# Tuning an antibody Fv against a molybdopterin synthase sulfur carrier subunit

The starting design was an antibody Fv of 229 residues, with no convincing modelled position on its target, the molybdopterin synthase sulfur carrier subunit from an Actinomycetes bacterium. All structures and binding outcomes here were computed, not measured.

The target sequence, possibly one domain of the protein: MQQVQVHLFAGARATSSDVIEVSPGTLTSVLEQCIAKYPSLSQAIPQCAYLVNGLTCGDMEQEISAGSRVDVLPRFAGGA

The starting design: VH: EVQLQQSGTVLARPGASVKMSCEASGYNFAKRFIHWLKKRPGQGLEWIGTIYPYDDDTSYNQRFKGKAKLTAVTSTSTAYMELSSLTNEDSAVYYCTRLRLTAGSLYGFAYWGQGTTLTVSS VL: DIQMTQTTSSLSASLGDRVTISCRASQDINNNLTWYQQKPDGTVKLLIYYASNLQSGVPSRFSGSGSGTDYSLTISNLEQEDVANYFCQQHEDSPLTFGGGTKLEIK

Predicted complex (target, then binder):
């Protein structure tokens, strides 16, 4: 059962959890699944940039396939 | 526009089961969580749980495990909640809700159904 | 579970008044707090997110403040349309929990 791995950097999250595995779906749905597990992520999401398999993704409706990696970065750190 | 239309008022006897519905429109129903809330007079809202219709992934408030069962039918864009073994404590208004989440913006329950009133009496 | 408490269940004030509604959490919720308005017709509107951010379309006479365990919603220059039930909700931890609400009336 392939999932999507969501990697959180310390600036994007105040907790110790580094990786969350969720079901494939739109970027919105991937982030909502993370929030269902850790509700405080709803605060961090507006402050973040997202990489899908290493490429910047600004389209919240983009489909994220099974086996993909999503990186959630602070915009300051992700601005590079 | 996002709309959540809930089923009508329910009268039930103790010990029965009831199933209520929440029909969604204006967005991709399968790819967004539906949350269910309970409101009793003089008390705050209680979060019952949530469902992801695409794969039926559910999470429940521990207080409602065994009481509530959440399901969804994507072909009709309808979420359902079944309440079993009804008691007077189950008399309440029940809401379905959806979060609003956009890039760089707002998180919270921004879309609400009109509520379904359940009355359990002998 | 994180308990959310609004000790004032009803509040009566006059048009033009400034009122403050309090919400207390049983533990630190790190500003993960949302304020809602429920009108008498039953409709619910999100007012404030992350303790102090005003939702788009909400009048600027509404404001939120607080941190840690103590939070407040302030309504300045009360208008008749502000007659409603106001309740807080934490999203720090599951299960999501709500305050009991404060019903605001115009005298």
């Amino acid at each position: 059962m392939q999932q999507v791995q969501v990697h959180l950097f310390a600036g994007a999250r105040a907790t110790s959890s580094d990786v969350i595995e969720v079901s494939p779906g739109t970027l919105t749905s991937v982030l909502e699944q993370c929030i269902a597990k850790y509700p405080s992520l709803s605060q961090a999401i507006p402050q973040c940039a997202y990489l899908v398999n290493g490429l910047t993704c600004g389209d919240m409706e983009q489909e994220i396939s099974a086996g993909s990696r999503v990186d959630v970065l602070p915009r300051f750190a992700g601005g590079a | 526009e996002v709309q959540l239309q809930q089923s009508g008022t329910v009268l039930a006897r103790p010990g029965a089961s009831v199933k209520m519905s929440c029909e969604a429109s204006g967005y991709n129903f399968a790819k967004r969580f539906i949350h269910w809330l309970k409101k009793r007079p003089g008390q705050g809202l209680e979060w019952i749980g949530t469902i992801y219709p695409y794969d039926d992934d559910t999470s429940y408030n521990q207080r409602f495990k065994g009481k509530a069962k959440l399901t969804a039918v994507t072909s009709t864009s309808t979420a359902y909640m079944e309440l079993s073994s009804l008691t007077n404590e189950d008399s309440a208004v029940y809401y379905c809700t959806r979060l609003r989440l956009t890039a760089g913006s707002l998180y919270g329950f921004a879309y609400w159904g009109q509520g379904t009133t359940l009355t359990v009496s002998s | 579970d994180i308990q959310m408490t609004q000790t004032t269940s009803s509040l009566s004030a006059s048009l033009g008044d400034r009122v403050t509604i309090s919400c207390r959490a049983s533990q630190d919720i790190n500003n993960n707090l949302t304020w809602y308005q429920q009108k008498p017709d039953g409709t619910v509107k999100l007012l404030i997110y992350y303790a102090s951010n005003l939702q788009s379309g909400v009048p600027s006479r509404f404001s939120g403040s607080g941190s840690g365990t103590d939070y407040s919603l302030t309504i300045s220059n009360l208008e008749q349309e502000d007659v409603a039930n106001y309740f807080c909700q934490q999203h720090e931890d599951s299960p999501l929990t709500f305050g009991g609400g404060t019903k605001l009336e115009i005298k």

Residues are numbered sequentially along each chain. In each round, a script made one mutation in the parent, the best design so far.

## Round 1: Light-chain E92→R

In the light-chain E92→R variant, the binder's predicted hold on the target was weaker. The mutation reversed a charge in CDR-L3, but neither version had a reliable pose, so no contact could explain the loss. The starting design remained the parent.

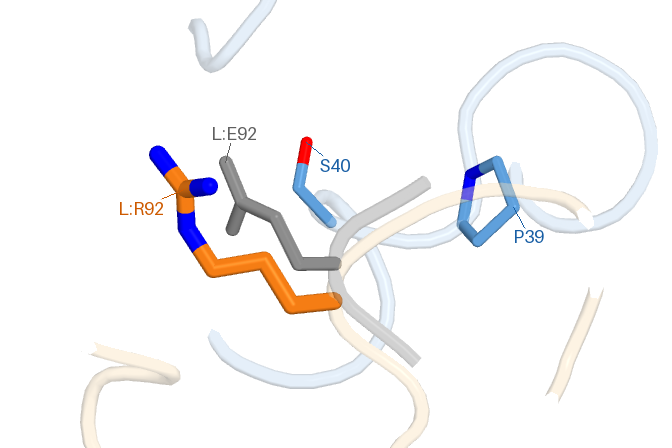
Light-chain E92→R with target P39 and S40, showing the old side chain in gray, the new one in orange and target residues in blue. These views use one predicted model apiece and draw its polar contacts as dashes; the text follows the consensus of the predictions, so the two can differ.

## Round 2: Heavy-chain Y52→W

Heavy-chain Y52→W was predicted to render the binder less potent than the parent. Tryptophan gave CDR-H2 a larger ring and removed the tyrosine hydroxyl. With the pose still uncertain, neither difference could be blamed, and tyrosine stayed.

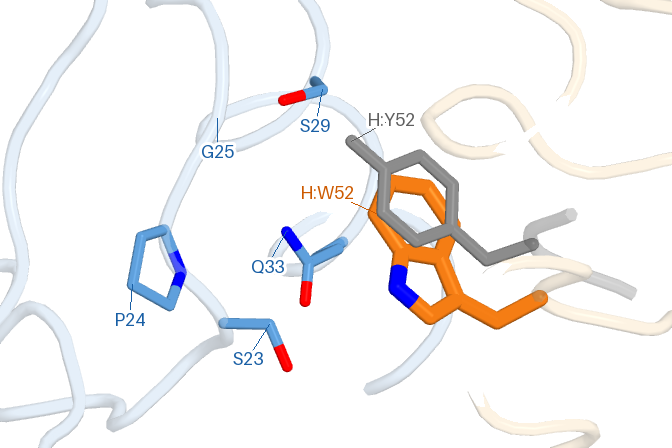
Heavy-chain Y52→W with target S23, P24, G25, S29 and Q33.

## Round 3: Heavy-chain L101→Y

With heavy-chain L101→Y engineered in, the binder was modelled as a looser partner for the target. A branched aliphatic side chain in CDR-H3 became a longer, partly polar aromatic one. No dependable pose emerged, and leucine was retained.

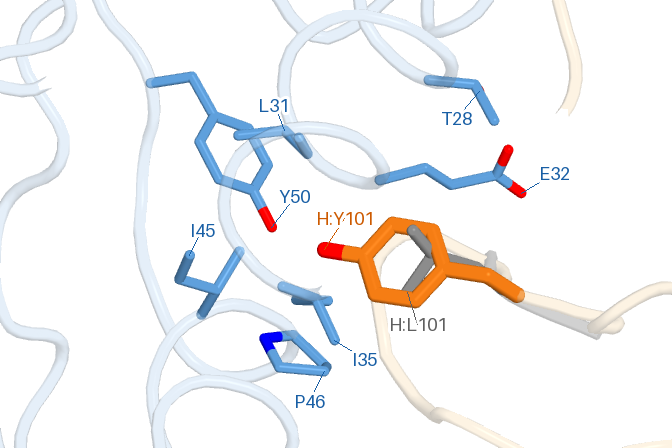
Heavy-chain L101→Y with target residues including T28, E32, I35 and P46.

## Round 4: Heavy-chain R32→K

The heavy-chain R32→K variant had a weaker computed grip on the target. Lysine preserved the positive charge in CDR-H1 but lacked arginine's flat guanidinium group, which can donate several hydrogen bonds. Charge alone seemed insufficient, though there was no trustworthy pose to check this against. The mutation was dropped.

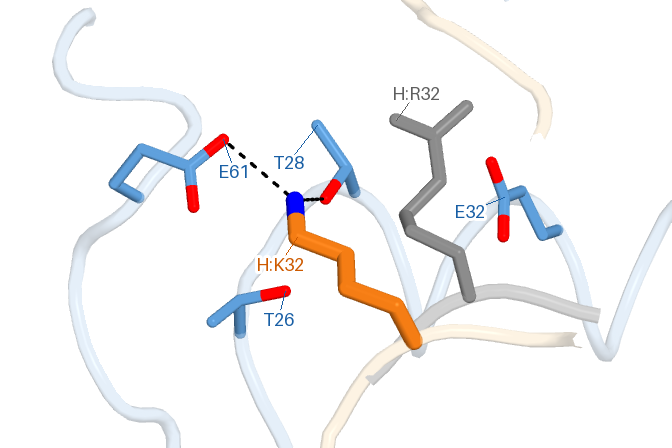
Heavy-chain R32→K with target T26, T28, E32 and E61.

## Round 5: Heavy-chain G104→V

Heavy-chain G104→V probably lowered predicted potency, although the result was not clear-cut. Valine added a branched side chain to CDR-H3 where glycine had none. The binder's placement remained unresolved, and the parent was unchanged.

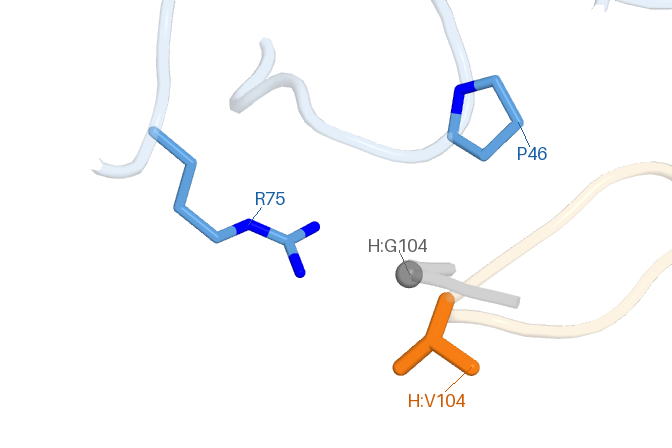
Heavy-chain G104→V with target P46 and R75.

## Round 6: Heavy-chain R32→F

Introducing heavy-chain R32→F made the binder a looser predicted partner. Phenylalanine removed both the charge and the hydrogen-bond donors from this CDR-H1 side chain. Again no firm pose was available, but the losses with lysine and phenylalanine together suggested a preference for arginine, which stayed.

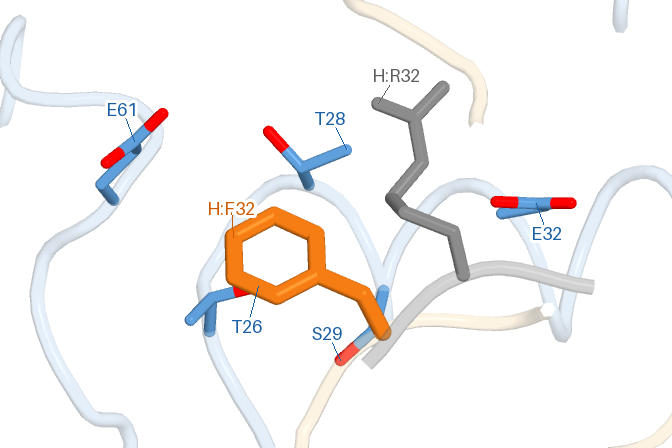
Heavy-chain R32→F with target T26, T28, S29, E32 and E61.

## Round 7: Light-chain N32→S

In the light-chain N32→S variant, the modelled hold was weaker. Serine kept this CDR-L1 position polar but offered a shorter reach and no amide. Without a settled pose, the cause remained open, and asparagine was kept.

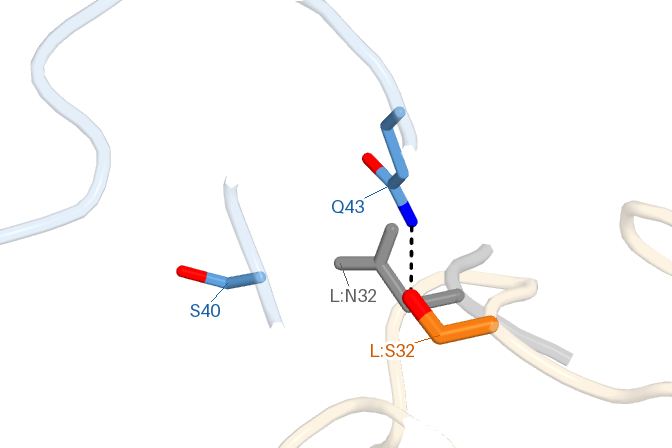
Light-chain N32→S with target S40 and Q43.

## Round 8: Light-chain S94→N

Light-chain S94→N was predicted to make the binder far more potent than the parent. With serine at this CDR-L3 position, the complex had no reliable pose. With asparagine it had one, in which the new side chain hydrogen-bonded to the backbone of target A36 and rested against target P39.

Carbonyl groups near the end of a helical turn often lack hydrogen-bond partners. Asparagine's amide may have reached one that serine could not, helping to anchor the Fv. This variant became the parent.

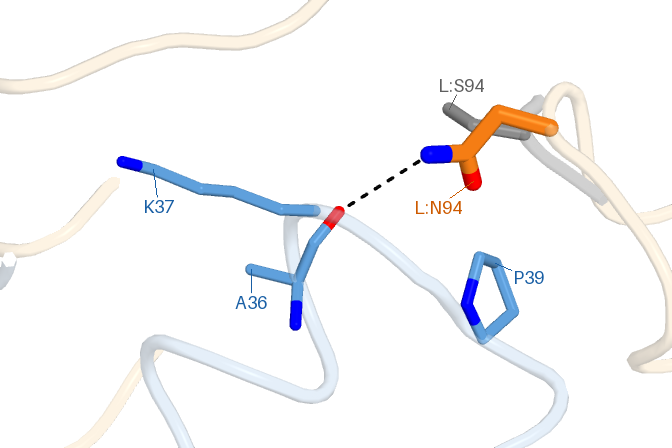
Light-chain S94→N with target A36, K37 and P39.

## Round 9: Heavy-chain F33→Y

With heavy-chain F33→Y, the target was expected to find the binder an essentially unchanged partner. In CDR-H1, phenylalanine had lain against target E32, Q33 and A36, with a backbone hydrogen bond to E32. Tyrosine covered the same helical patch without that bond. The shared ring packing may explain the similar outcome, and phenylalanine remained.

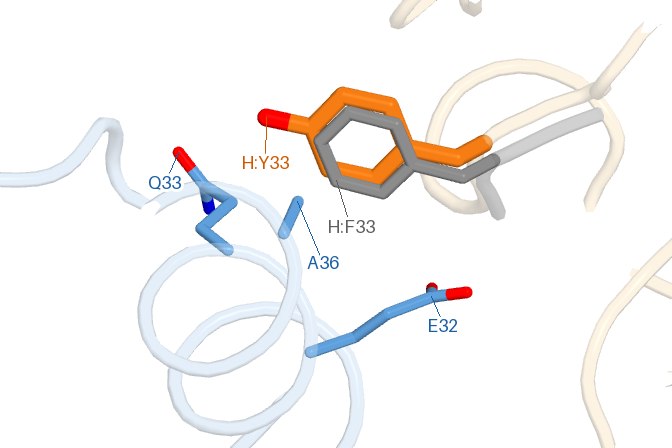
Heavy-chain F33→Y with target E32, Q33 and A36.

## Round 10: Heavy-chain S105→E

The heavy-chain S105→E variant held the target about as well as the parent in the prediction. Serine and glutamate both merely grazed target P46, suggesting that this CDR-H3 position lay at the rim of the interface, where a charge could be tolerated. Light-chain Y50 gained a hydrogen bond to target Q43 without evident benefit. The mutation was not carried forward.

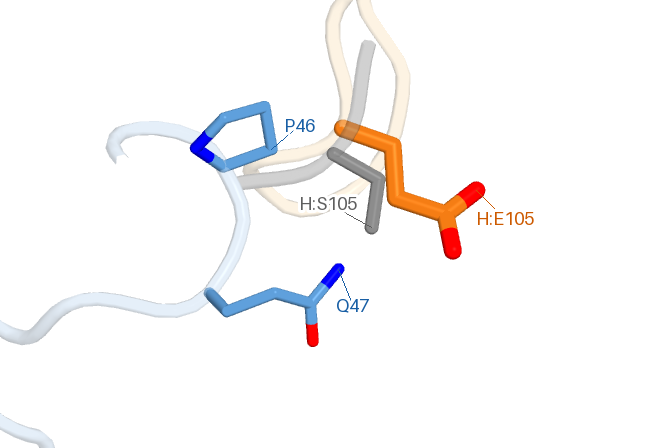
Heavy-chain S105→E with target P46 and Q47.

## Round 11: Heavy-chain G104→P

Heavy-chain G104→P raised the binder's predicted potency. Glycine had only brushed target P46, and proline made no lasting target contact at all. Elsewhere, light-chain N30 gained a backbone hydrogen bond to target Q43.

The benefit therefore seemed indirect. Proline's ring restricts the backbone and may have held CDR-H3 in a useful shape. Valine, which probably hurt in round 5, lacks that ring, although it was also tried in a different parent. Proline was carried forward.

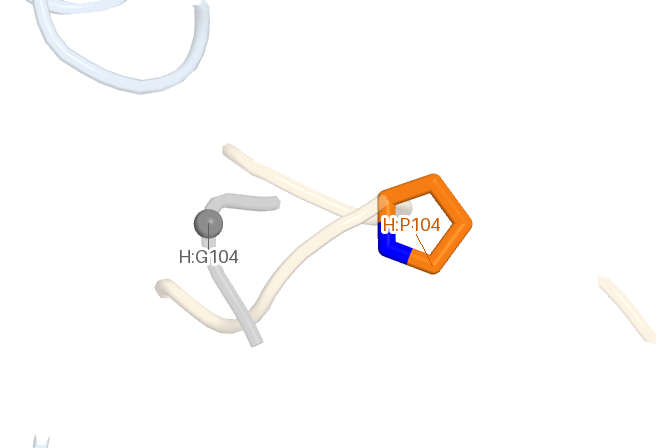
Heavy-chain G104→P, with the old binder laid onto the new pose and no target residue close enough to be drawn.

## Round 12: Heavy-chain K31→F

Engineering in heavy-chain K31→F gave the target a tighter modelled partner. Lysine in CDR-H1 had skimmed target P24, G25, S29, E32 and E63 without forming a salt bridge to either glutamate. Phenylalanine settled against target G25, whose lack of a side chain leaves the backbone accessible to a flat ring.

CDR-H2 also engaged this loop. Heavy-chain Y52 gained packing against target S23 and a hydrogen bond to the backbone of target P24, while heavy-chain Y54 came to rest on P24. The ring may thus have helped seat its neighbors too. This variant became the parent.

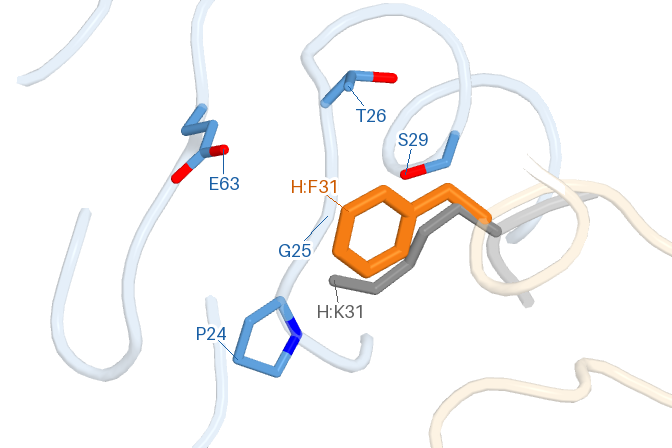
Heavy-chain K31→F with target P24, G25, T26, S29 and E63.

## Round 13: Heavy-chain F33→L

In the heavy-chain F33→L variant, the predicted hold was stronger. Phenylalanine had spread across target E32, Q33 and A36, but in this parent it made no backbone hydrogen bond to E32. Leucine packed against E32 alone and restored that bond, while heavy-chain Y52 lost a hydrogen bond to target Q33.

A smaller side chain may have let CDR-H1 sit more comfortably against the helix, with fit mattering more than breadth of contact. Leucine was adopted.

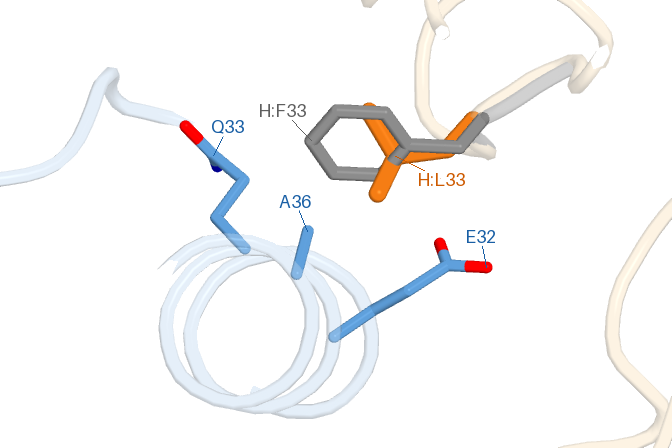
Heavy-chain F33→L with target E32, Q33 and A36.

## Round 14: Heavy-chain L33→A

Heavy-chain L33→A left the binder less potent than the parent in the prediction. Alanine kept the backbone hydrogen bond to target E32 but lost leucine's packing against it. Light-chain N94 also lost a hydrogen bond that it made to the backbone of target K37 in the parent. A methyl group was apparently too small to support the fit, so leucine stayed.

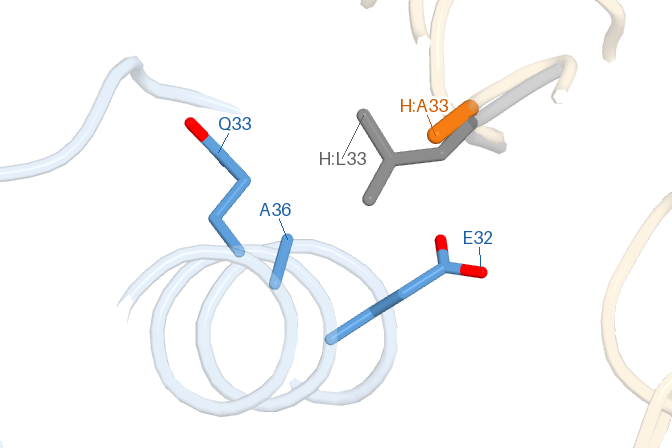
Heavy-chain L33→A with target E32, Q33 and A36.

## Round 15: Heavy-chain L33→Y

With heavy-chain L33→Y, the binder became a much looser predicted partner. Tyrosine extended the packing from target E32 to Q33 and A36, and heavy-chain Y52 regained its hydrogen bond to target Q33. However, the backbone bond to E32 disappeared, as did the bond from light-chain N94 to the backbone of target K37.

Tyrosine had matched phenylalanine in round 9, but both rings fell short of leucine, perhaps because their bulk shifted the binder along the helix. The mutation was discarded.

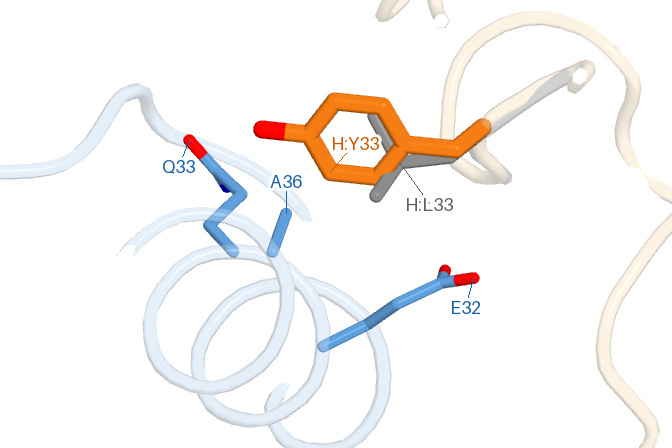
Heavy-chain L33→Y with target E32, Q33 and A36.

## Round 16: Heavy-chain Y54→H

The heavy-chain Y54→H variant showed about the same computed hold as the parent. Tyrosine in CDR-H2 had leaned on target P24, whereas the smaller histidine scarcely reached it. Meanwhile, heavy-chain L33 picked up contact with target Q33. Either the changes offset each other or the P24 packing contributed little. Tyrosine was retained.

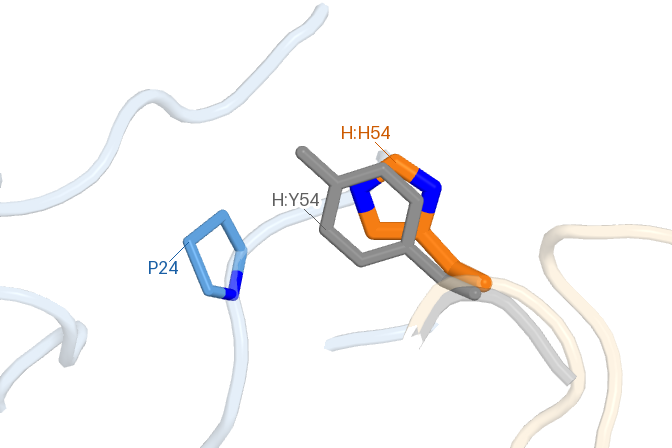
Heavy-chain Y54→H with target P24.

## Round 17: Heavy-chain L33→V

Heavy-chain L33→V was predicted to leave potency about equal to the parent's. Like leucine, valine packed against target E32 and kept the backbone hydrogen bond to it. This suggested that a medium-sized aliphatic side chain mattered more than its exact branching. The parent kept leucine.

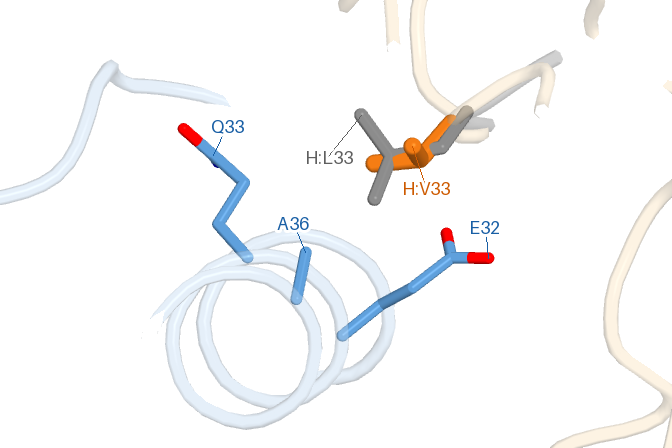
Heavy-chain L33→V with target E32, Q33 and A36.

## Round 18: Light-chain N31→H

With light-chain N31→H built in, the binder was modelled as an effectively unchanged partner. Neither asparagine nor histidine at this CDR-L1 position made a persistent target contact, which plausibly explained the indifference. The mutation was not kept.

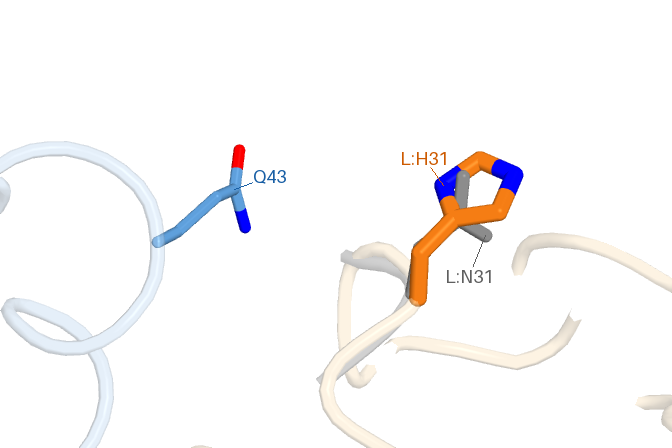
Light-chain N31→H with target Q43.

## The overall best design

The best design came from round 13 and combined light-chain S94→N with heavy-chain G104→P, K31→F and F33→L. It had a confidently modelled interface and far stronger predicted binding than the starting design.

Its sequence: VH: EVQLQQSGTVLARPGASVKMSCEASGYNFAFRLIHWLKKRPGQGLEWIGTIYPYDDDTSYNQRFKGKAKLTAVTSTSTAYMELSSLTNEDSAVYYCTRLRLTAPSLYGFAYWGQGTTLTVSS VL: DIQMTQTTSSLSASLGDRVTISCRASQDINNNLTWYQQKPDGTVKLLIYYASNLQSGVPSRFSGSGSGTDYSLTISNLEQEDVANYFCQQHEDNPLTFGGGTKLEIK

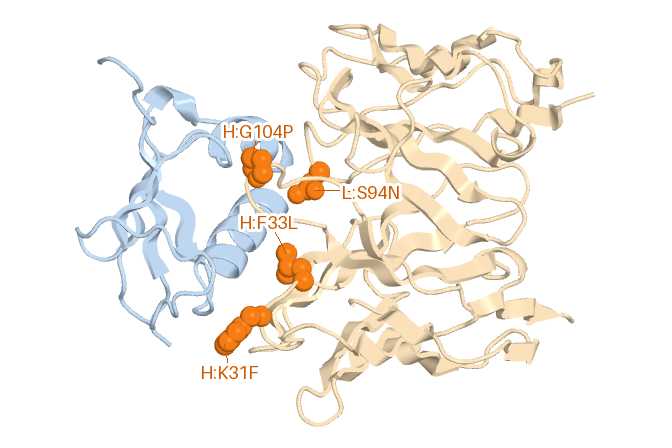
The whole final complex, with the target in pale blue, the binder in pale orange and side chains that differ from the start as orange spheres.

## What this target wants from a binder

The predictions favored a binder spanning the target's S23–T26 loop and the helical surface from T28 to Q43. At the loop, they favored an aromatic side chain over lysine at heavy-chain position 31, where phenylalanine lay against target G25 and T26. Heavy-chain Y52 hydrogen-bonded to target S29 and the backbone of P24, and heavy-chain D55, which was never varied, bonded to target S23.

Target E32 was a focus of the heavy-chain contacts. The predictions favored arginine at heavy-chain position 32, which formed a salt bridge with it, and leucine or valine at position 33, which combined packing with a backbone hydrogen bond. Heavy-chain L101 and Y107 covered target I35, while proline at heavy-chain position 104 appeared to help through loop shape.

The light-chain contacts were largely polar. The largest predicted gain came from asparagine at light-chain position 94, which bonded to the backbone of target A36 and K37 and, alongside light-chain L96, packed against target P39. Light-chain H91 hydrogen-bonded to target S40 and S42, and light-chain N30 and N32 to target Q43.

The predictions argued against alanine or an aromatic ring at heavy-chain position 33. Less informatively, since no reliable pose existed at the time, they also disfavored heavy-chain R32→K, R32→F, Y52→W, L101→Y and probably G104→V, along with light-chain N32→S and E92→R. The substitutions tried at heavy-chain positions 54 and 105 and light-chain position 31 made little predicted difference.